# Editing a minibinder against a Streptomyces tetratricopeptide repeat protein

The surface covered by the binder was a largely helical face of a tetratricopeptide repeat protein from Streptomyces, where aliphatic and aromatic side chains lay among charged ones. The binder, a 92-residue miniprotein, met this face mainly with its first two helices and nearby loops. All structures and binding effects described here were computed, and none was measured.

Target sequence, possibly a single domain of the protein: MPLAERALRIDEAAYGPDDPYVSFDLVALATVHADLGDYATAVPLIARALRIREAHYPPDHLYIGYALLFKAQALHALNDPSAGEPARRGADILHRQLGRTHPKTEDAFALADRLRG

Starting binder sequence: MSPFEKFYKEYREEIDEIVEILRKSGLKDEEVGGDEEDKVLSVLRIAEYVEDEEDIEELKKRLREEPSYMKKLSEETIEKILEVLKKMREKR

Predicted starting complex, target first:
Amino acid sequence: MPLAERALRIDEAAYGPDDPYVSFDLVALATVHADLGDYATAVPLIARALRIREAHYPPDHLYIGYALLFKAQALHALNDPSAGEPARRGADILHRQLGRTHPKTEDAFALADRLRG
Amino acid sequence: MSPFEKFYKEYREEIDEIVEILRKSGLKDEEVGGDEEDKVLSVLRIAEYVEDEEDIEELKKRLREEPSYMKKLSEETIEKILEVLKKMREKR
């Protein structure tokens, strides 16, 4: 078993499988896989992290927005047409939290525009 | 080679620099990681906490609300970490 999955299991035991700290482990694992082009492995990790964050944080929290944008990027890399919805939700969250002119908000809207459909 | 070994090798300098900054700030090996995988996870978790904010004062407010080890980070430590994370982002 890879050491990263061991670290996840340790945190799950220490905090509980649905604790928001576990969601940061999941995003880190997803990031490593996505950086190597393995988006098929990244998507379910991001989806679980998103479910945890939606249960713990307000619906407009930046951590939810970032997970949505990551999910959209991963789905898009897999040519999955469902990528548009999380891209739009994520961009709207960043707009509310960081403002329209923030570089990450501008990047998020550009992503959402590319994935329109 | 595992995905974590590949990630670590690509960003070795930056990852090792951030881990060393964290160790000098008083974090234990259990918190920052001893092997390559643990180091990668520690750095990526911190990067997500700080990735979207360039205003140090706003970032300090955010980090005071997070897990206890993030509270230990001084403004100077956070600034050093942000510089290294910028280098990582420029490679990606």
């Amino acid at each position: 078993m890879p050491l990263a999955e061991r670290a996840l299991r340790i945190d799950e035991a220490a905090y509980g499988p649905d604790d928001p700290y576990v969601s940061f482990d999941l995003v880190a694992l997803a990031t490593v896989h996505a950086d190597l082009g393995d988006y098929a492995t990244a998507v379910p990790l991001i989806a679980r992290a998103l479910r945890i964050r939606e249960a713990h944080y307000p619906p407009d929290h930046l951590y939810i927005g970032y997970a949505l944008l990551f999910k959209a990027q991963a789905l898009h890399a897999l040519n999955d047409p469902s990528a548009g919805e999380p891209a739009r939700r994520g961009a709207d969250i960043l707009h509310r939290q960081l403002g329209r002119t923030h570089p990450k908000t501008e990047d998020a809207f550009a992503l959402a525009d590319r994935l329109r459909g | 080679m595992s995905p974590f070994e590949k990630f670590y090798k690509e960003y070795r300098e930056e990852i090792d620099e951030i881990v060393e900054i964290l160790r000098k700030s008083g974090l234990k090996d259990e918190e920052v990681g001893g092997d390559e995988e643990d180091k990668v996870l520690s750095v990526l978790r911190i990067a997500e906490y700080v990735e979207d904010e360039e205003d140090i004062e706003e970032l300090k407010k955010r980090l005071r609300e997070e897990p206890s080890y993030m509270k230990k980070l001084s403004e100077e430590t956070i600034e050093k970490i942000l510089e290294v994370l910028k280098k990582m982002r420029e490679k990606r």

In each round, a script edited the working design, meaning the best design up to that point, and the variant was compared with it. Edits always refer to binder residues and were carried forward only where stated.

## Round 1: E37I

For the E37I variant, the predicted binding affinity declined sharply. E37, in the binder's second helix, had lain against target L3 and A4 and formed hydrogen bonds with the backbone of target L3, A4 and E5. With isoleucine there, the binder could not be placed reliably. A carboxylate can accept hydrogen bonds from exposed backbone amides, whereas a hydrocarbon side chain cannot, so the edit probably removed a polar anchor.

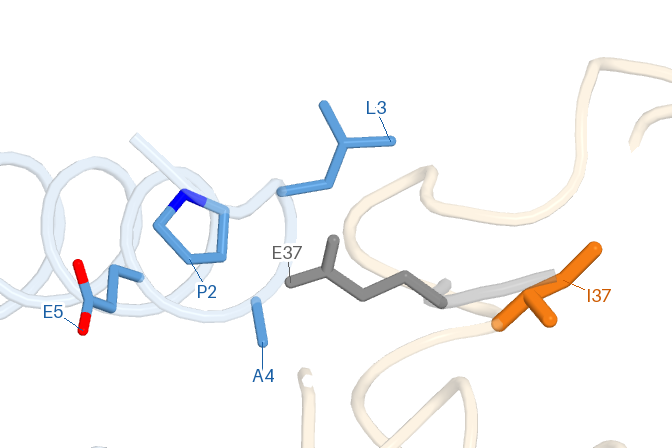
E37I near target P2, L3, A4 and E5, with the variant laid onto the earlier pose, the old side chain in gray, the new one in orange and target residues in blue. In every panel, a dashed line is a polar contact in that particular model; the text counts only contacts that most of the models share.

## Round 2: Y49F

In the model, Y49F rendered the binder no more or less sticky toward the target. Both rings, carried on the second helix, rested against target F24, which suggested that the tyrosine hydroxyl added little. Contacts appeared elsewhere, between binder L41 and target A28, binder R45 and target D25, and binder R62 and target Y63, but brought no net benefit. The working design kept Y49.

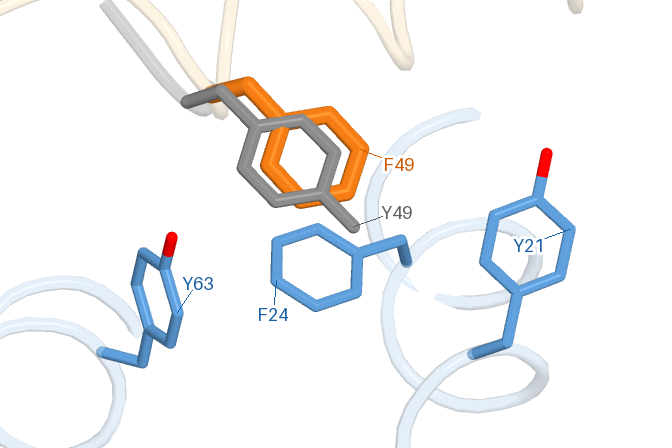
Y49F with target Y21, F24 and Y63.

## Round 3: F4L

For F4L, the model expected binding to rise. F4, near the start of the binder's first helix, had touched target A4, L29 and V32. Leucine kept the contacts with L29 and V32 and gave up the one with A4. A smaller, more flexible side chain may have fitted this aliphatic patch more comfortably than a rigid ring, although the contacts alone did not explain the gain. F4L entered the working design.

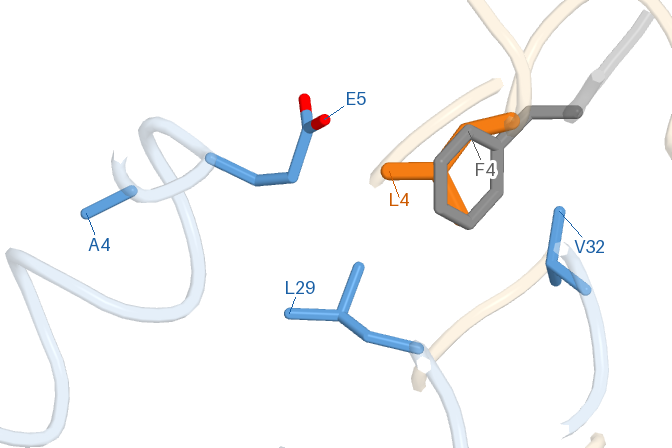
F4L with target A4, E5, L29 and V32.

## Round 4: R45L

The computed affinity of the R45L variant dropped steeply. R45, in the binder's second helix, had formed a salt bridge with target D25 and a hydrogen bond with target Y21, while lying against the rings of Y21 and F24. The leucine variant had no dependable binding position. Arginine combines a long stem with a charged, hydrogen-bonding tip, and this mixed aromatic and acidic site apparently called for more than leucine's hydrocarbon surface.

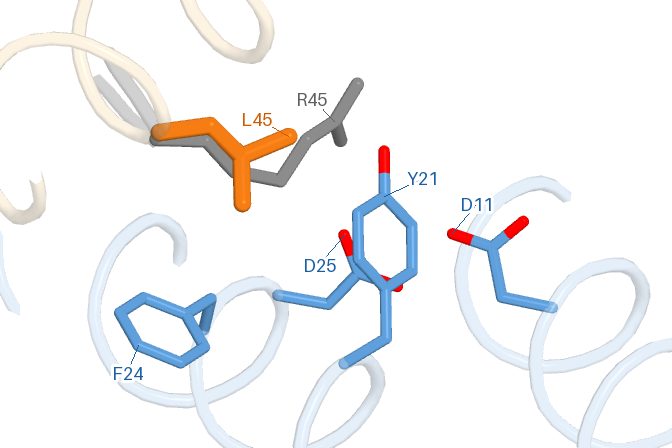
R45L with target D11, Y21, F24 and D25.

## Round 5: P67K

P67K left the binder's predicted grip on the target about the same. In the working design, this loop proline made no consistent contact with the target, whereas lysine reached target D19 and formed a salt bridge. Exposed ion pairs often yield little, because both partners give up water and freedom of movement, and that may have been the case here. P67 stayed.

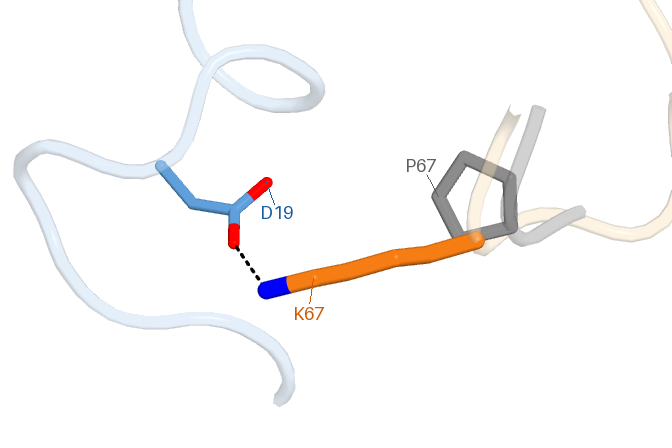
P67K with target D19.

## Round 6: R45W

For R45W, binding was expected to fall. Tryptophan preserved the contacts with target Y21 and F24 but lost the hydrogen bond to Y21 and the salt bridge to target D25. Since the packing survived while the design fared worse, the polar interactions of arginine seemed to be an important part of its contribution.

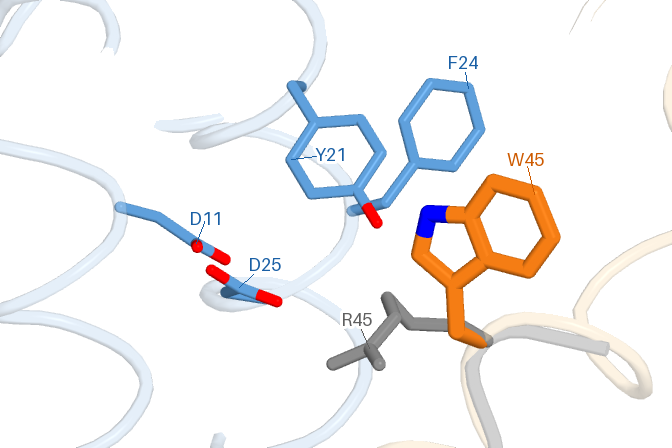
R45W with target D11, Y21, F24 and D25.

## Round 7: L41A

For the L41A variant, the modelled affinity declined greatly. L41, in the binder's second helix, had nestled against target A7 and L29, and after its replacement the model found no convincing arrangement of the complex. The methyl group of alanine has much less reach than leucine, so the edit probably left a gap over this hydrophobic part of the target.

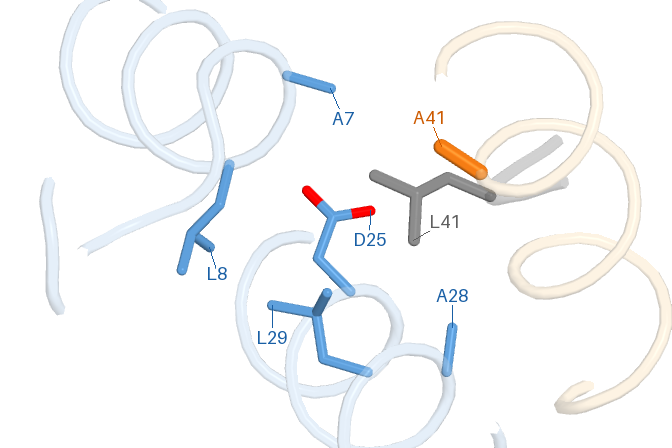
L41A with target A7, L8, D25, A28 and L29, the variant laid onto the earlier pose.

## Round 8: E54M/R92A

Together, E54M/R92A made the binder far less sticky toward the target in the prediction. Binder E54, in a loop, had only grazed target P103, while the binder's last residue, R92, had formed a salt bridge with target D35. The variant could not be positioned with confidence. Loss of that ion pair was a plausible cause, but neither edit was tried alone, so their effects could not be separated.

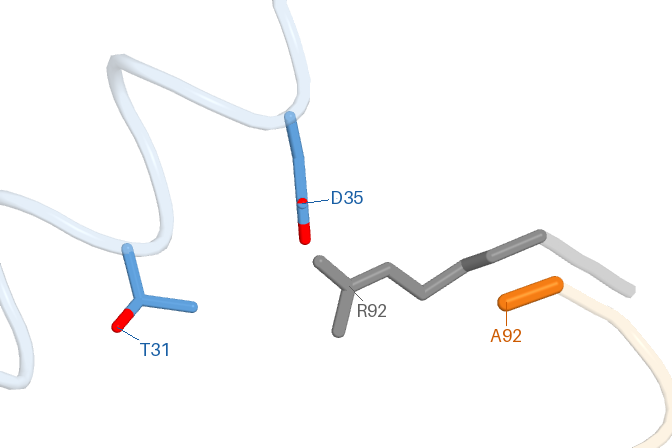
R92A with target T31 and D35.

## Round 9: R45F

For R45F, the model expected a large fall in binding. Like tryptophan, phenylalanine still lay against target Y21 and F24, but it offered neither a hydrogen bond to Y21 nor a charge for target D25. This again suggested that aromatic packing could not replace arginine's polar tip. The contacts did not show why phenylalanine fared worse than tryptophan.

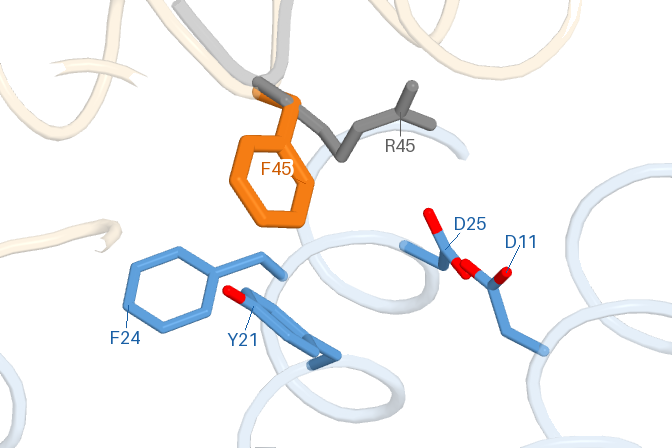
R45F with target D11, Y21, F24 and D25.

## Round 10: L44M

The predicted affinity declined for the L44M variant. L44, in the binder's second helix, sat against target A28 and T31, and methionine touched the same residues. The difference therefore was not evident from the contacts. The compact, branched shape of leucine may have matched these small side chains better than a longer, more mobile chain did.

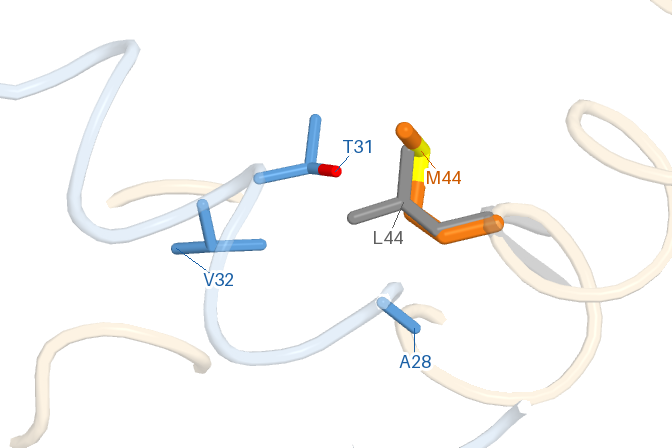
L44M with target A28, T31 and V32.

## Round 11: E48K/E54Y

In the calculation, E48K/E54Y left the binder much less able to hold the target. E48, in the second helix, had contacted target F24 and V27 and formed a salt bridge with target R53, while binder E54 had merely brushed target P103. No trustworthy placement emerged for the variant. Lysine would have put a positive charge near R53, making repulsion a reasonable explanation, but a contribution from E54Y could not be excluded.

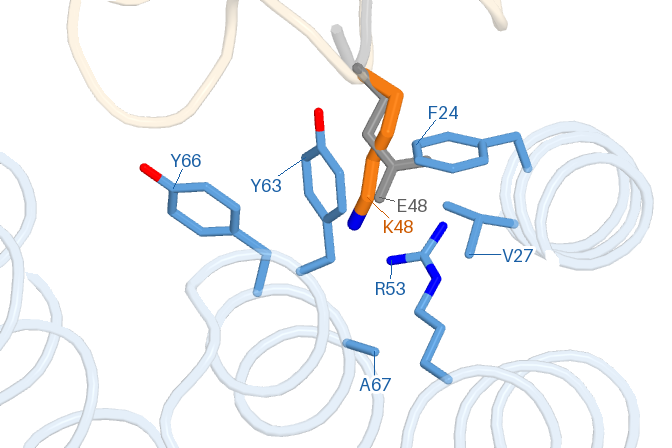
E48K with target F24, V27, R53, Y63 and Y66, the variant laid onto the earlier pose.

## Round 12: E48Q

For E48Q, binding was predicted to rise. Glutamine retained the contacts with target F24 and V27, exchanged the salt bridge with target R53 for a hydrogen bond, and added a hydrogen bond to the backbone of F24. Elsewhere, a salt bridge between binder E51 and target K104 was lost.

An amide can both donate and accept hydrogen bonds, and it is less costly to bury than a carboxylate. These properties may have suited a site where an arginine lay beside nonpolar residues. E48Q joined F4L in the working design.

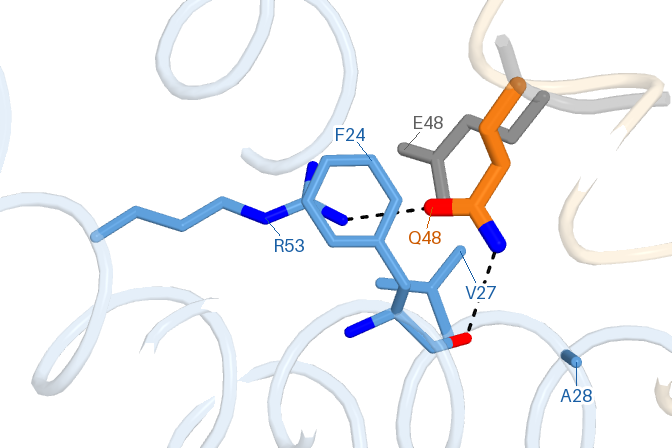
E48Q with target F24, V27, A28 and R53.

## Round 13: E51M/M88L

For the E51M/M88L variant, the computed affinity improved. Binder E51, in the loop after the second helix, had been making only glancing contact with target K104, whereas methionine settled against target L62, Y63 and Y66. Position 88, in the binder's fourth helix, had no lasting target contact before or after. Binder Y11 lost a hydrogen bond to target D35, and binder Y49 lost contact with target Y63.

A flexible, nonpolar side chain suits a patch of leucine and tyrosines, so M51 offered a plausible explanation. However, M88L might have acted through the binder's fold, and neither edit was tested separately. Both were carried forward.

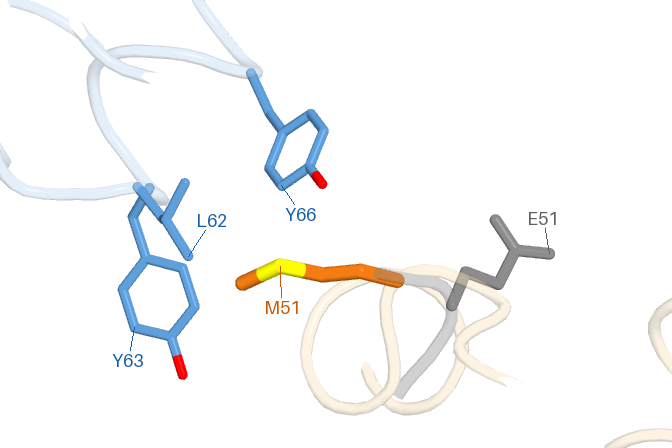
E51M with target L62, Y63 and Y66.

## Round 14: E66Q

E66Q rendered the modelled binder less sticky toward the target. E66, in a binder loop, had leaned against target Y63 and formed a hydrogen bond with it, but glutamine kept no regular contact. A carboxylate is a stronger acceptor for a tyrosine hydroxyl than an amide is, which could account for the loss. The substitution that had helped at position 48 thus did not transfer to this setting.

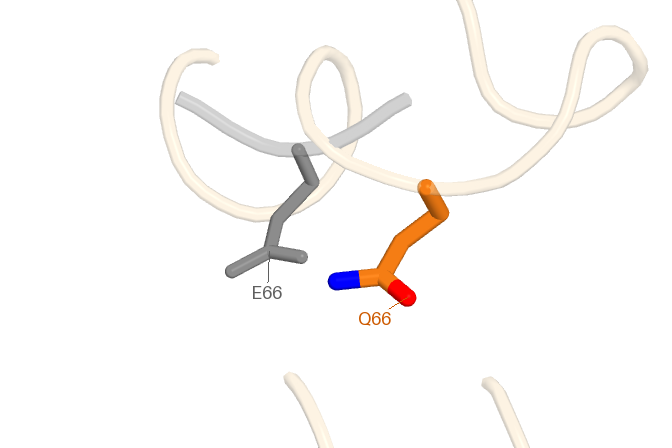
E66Q, with the old binder laid onto the new pose and no target residue close enough to be drawn.

## Round 15: L44F

For L44F, the model expected binding to fall steeply. Leucine had fitted against target A28 and T31, whereas the phenylalanine variant gave no reliable bound arrangement. The ring was probably too bulky for the space between the helices. Together with L44M, this suggested that position 44 needed a particular shape as well as hydrophobicity.

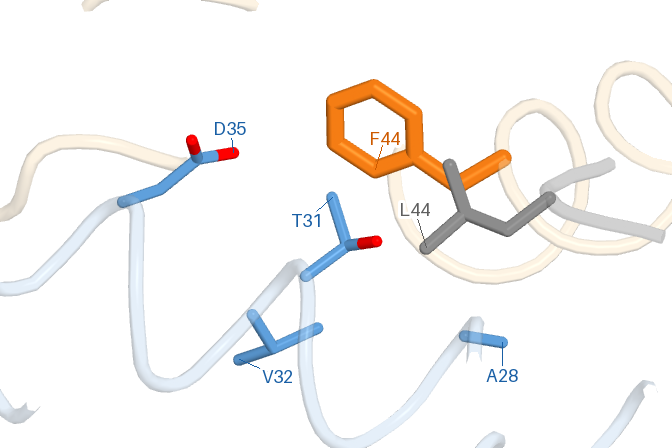
L44F with target A28, T31, V32 and D35.

## Round 16: F7S

The predicted affinity of the F7S variant declined markedly. F7, in the binder's first helix, had covered target V32 and rested against target D35. With serine, the binder's position became uncertain. Such a small, polar side chain could not supply the ring's broad surface, and its lower helix propensity may have added to the loss.

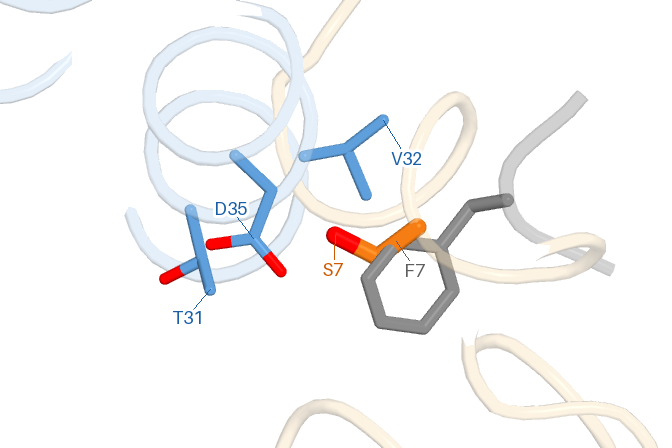
F7S with target T31, V32 and D35, the variant laid onto the earlier pose.

## Round 17: R45Y

In the model, R45Y made the binder far less sticky toward the target. In this working design, R45 formed salt bridges with target D11 as well as D25, alongside its hydrogen bond to target Y21 and its contacts with Y21 and F24. The tyrosine variant could not be placed convincingly, even though its hydroxyl could in principle form hydrogen bonds. Leucine, tryptophan, phenylalanine and tyrosine all lacked a positive charge, the simplest explanation for their shared losses.

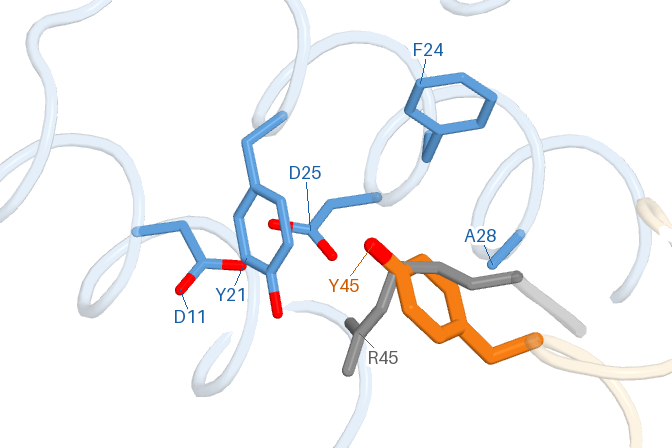
R45Y with target D11, Y21, F24, D25 and A28.

## Round 18: F7L

For F7L, binding was expected to fall a long way. The contacts of F7 with target V32 and D35 gave way to a complex with no well-defined arrangement. Leucine is hydrophobic and favors helices, so this result, taken with F7S, pointed to the size or flat shape of the ring as the missing feature. The same exchange had been favorable at binder position 4, just one helical turn away.

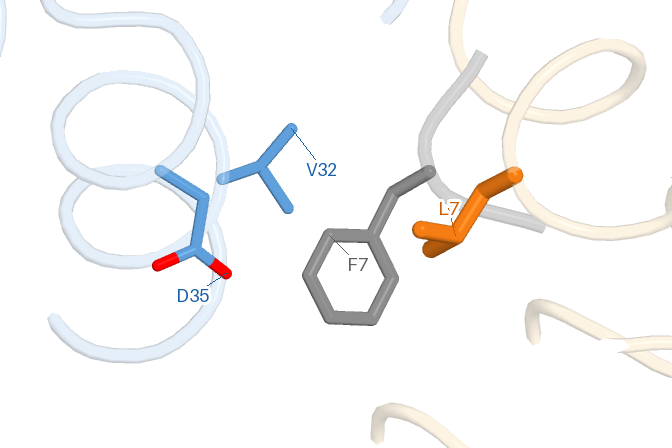
F7L with target V32 and D35.

## Round 19: D35W

For the D35W variant, the computed affinity declined sharply. Binder D35, in the loop before the second helix, had no persistent contact with the target, and neither did tryptophan, yet the binder adopted a different pose. Direct contacts did not explain the loss. Replacing a small, charged residue with a large ring may have disturbed the loop and the helix that followed it.

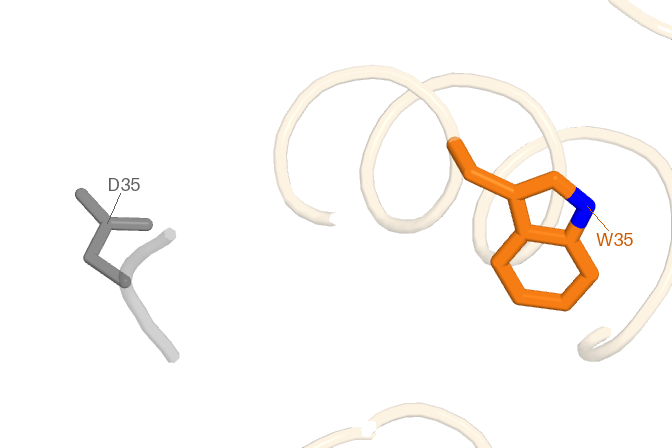
D35W, with the old binder laid onto the new pose and no target residue close enough to be drawn.

## The final design

The best design overall was the one reached in round 13, carrying F4L/E48Q/E51M/M88L. Its predicted binding was far better than that of the starting design, and its interface was modelled with confidence.

Final binder sequence: MSPLEKFYKEYREEIDEIVEILRKSGLKDEEVGGDEEDKVLSVLRIAQYVMDEEDIEELKKRLREEPSYMKKLSEETIEKILEVLKKLREKR

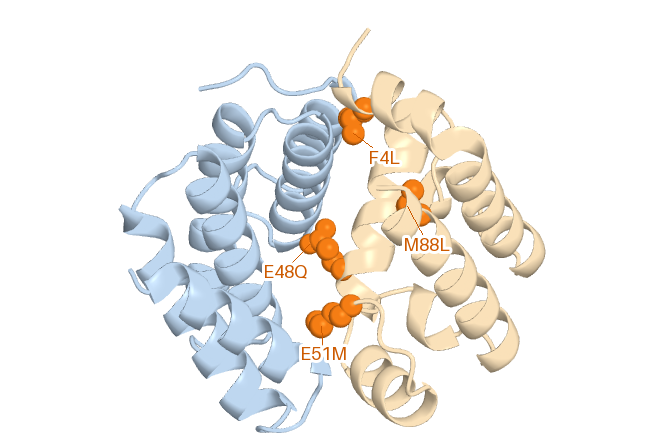
The whole final complex, with the target in pale blue, the binder in pale orange and the side chains that differ from the start as orange spheres.

## What this target wants from a binder

The predictions favored polar side chains matched closely to their partners. They called for arginine at binder position 45, between the target's acidic D11 and D25 and its aromatic Y21 and F24. At position 48 they preferred glutamine, which linked the backbone of target F24 to target R53. Glutamate was preferred at 66, facing target Y63, and at 37, where it met the backbone of target L3 to E5 in the starting design.

Among nonpolar residues, the predictions favored leucine at binder position 4 against target L29, phenylalanine at 7 over target V32, and leucine at 44 against target A28 and T31. Leucine was also preferred to alanine at 41, which touched target A7 and L29 when tested. Either tyrosine or phenylalanine served at 49. Methionine at 51, against target L62, Y63 and Y66, was supported only in combination with M88L.

The changes to avoid, on these predictions, were removing the charge at binder positions 37, 45 or 66, shrinking 7 or 41, reshaping 44, and placing tryptophan in the loop at 35. Lysine at 48 and loss of R92 were also suspect, although each was tested only alongside an edit at 54. Extra contacts alone did not ensure a predicted gain, which appeared to depend on each side chain suiting the shape and polarity of its own part of the target.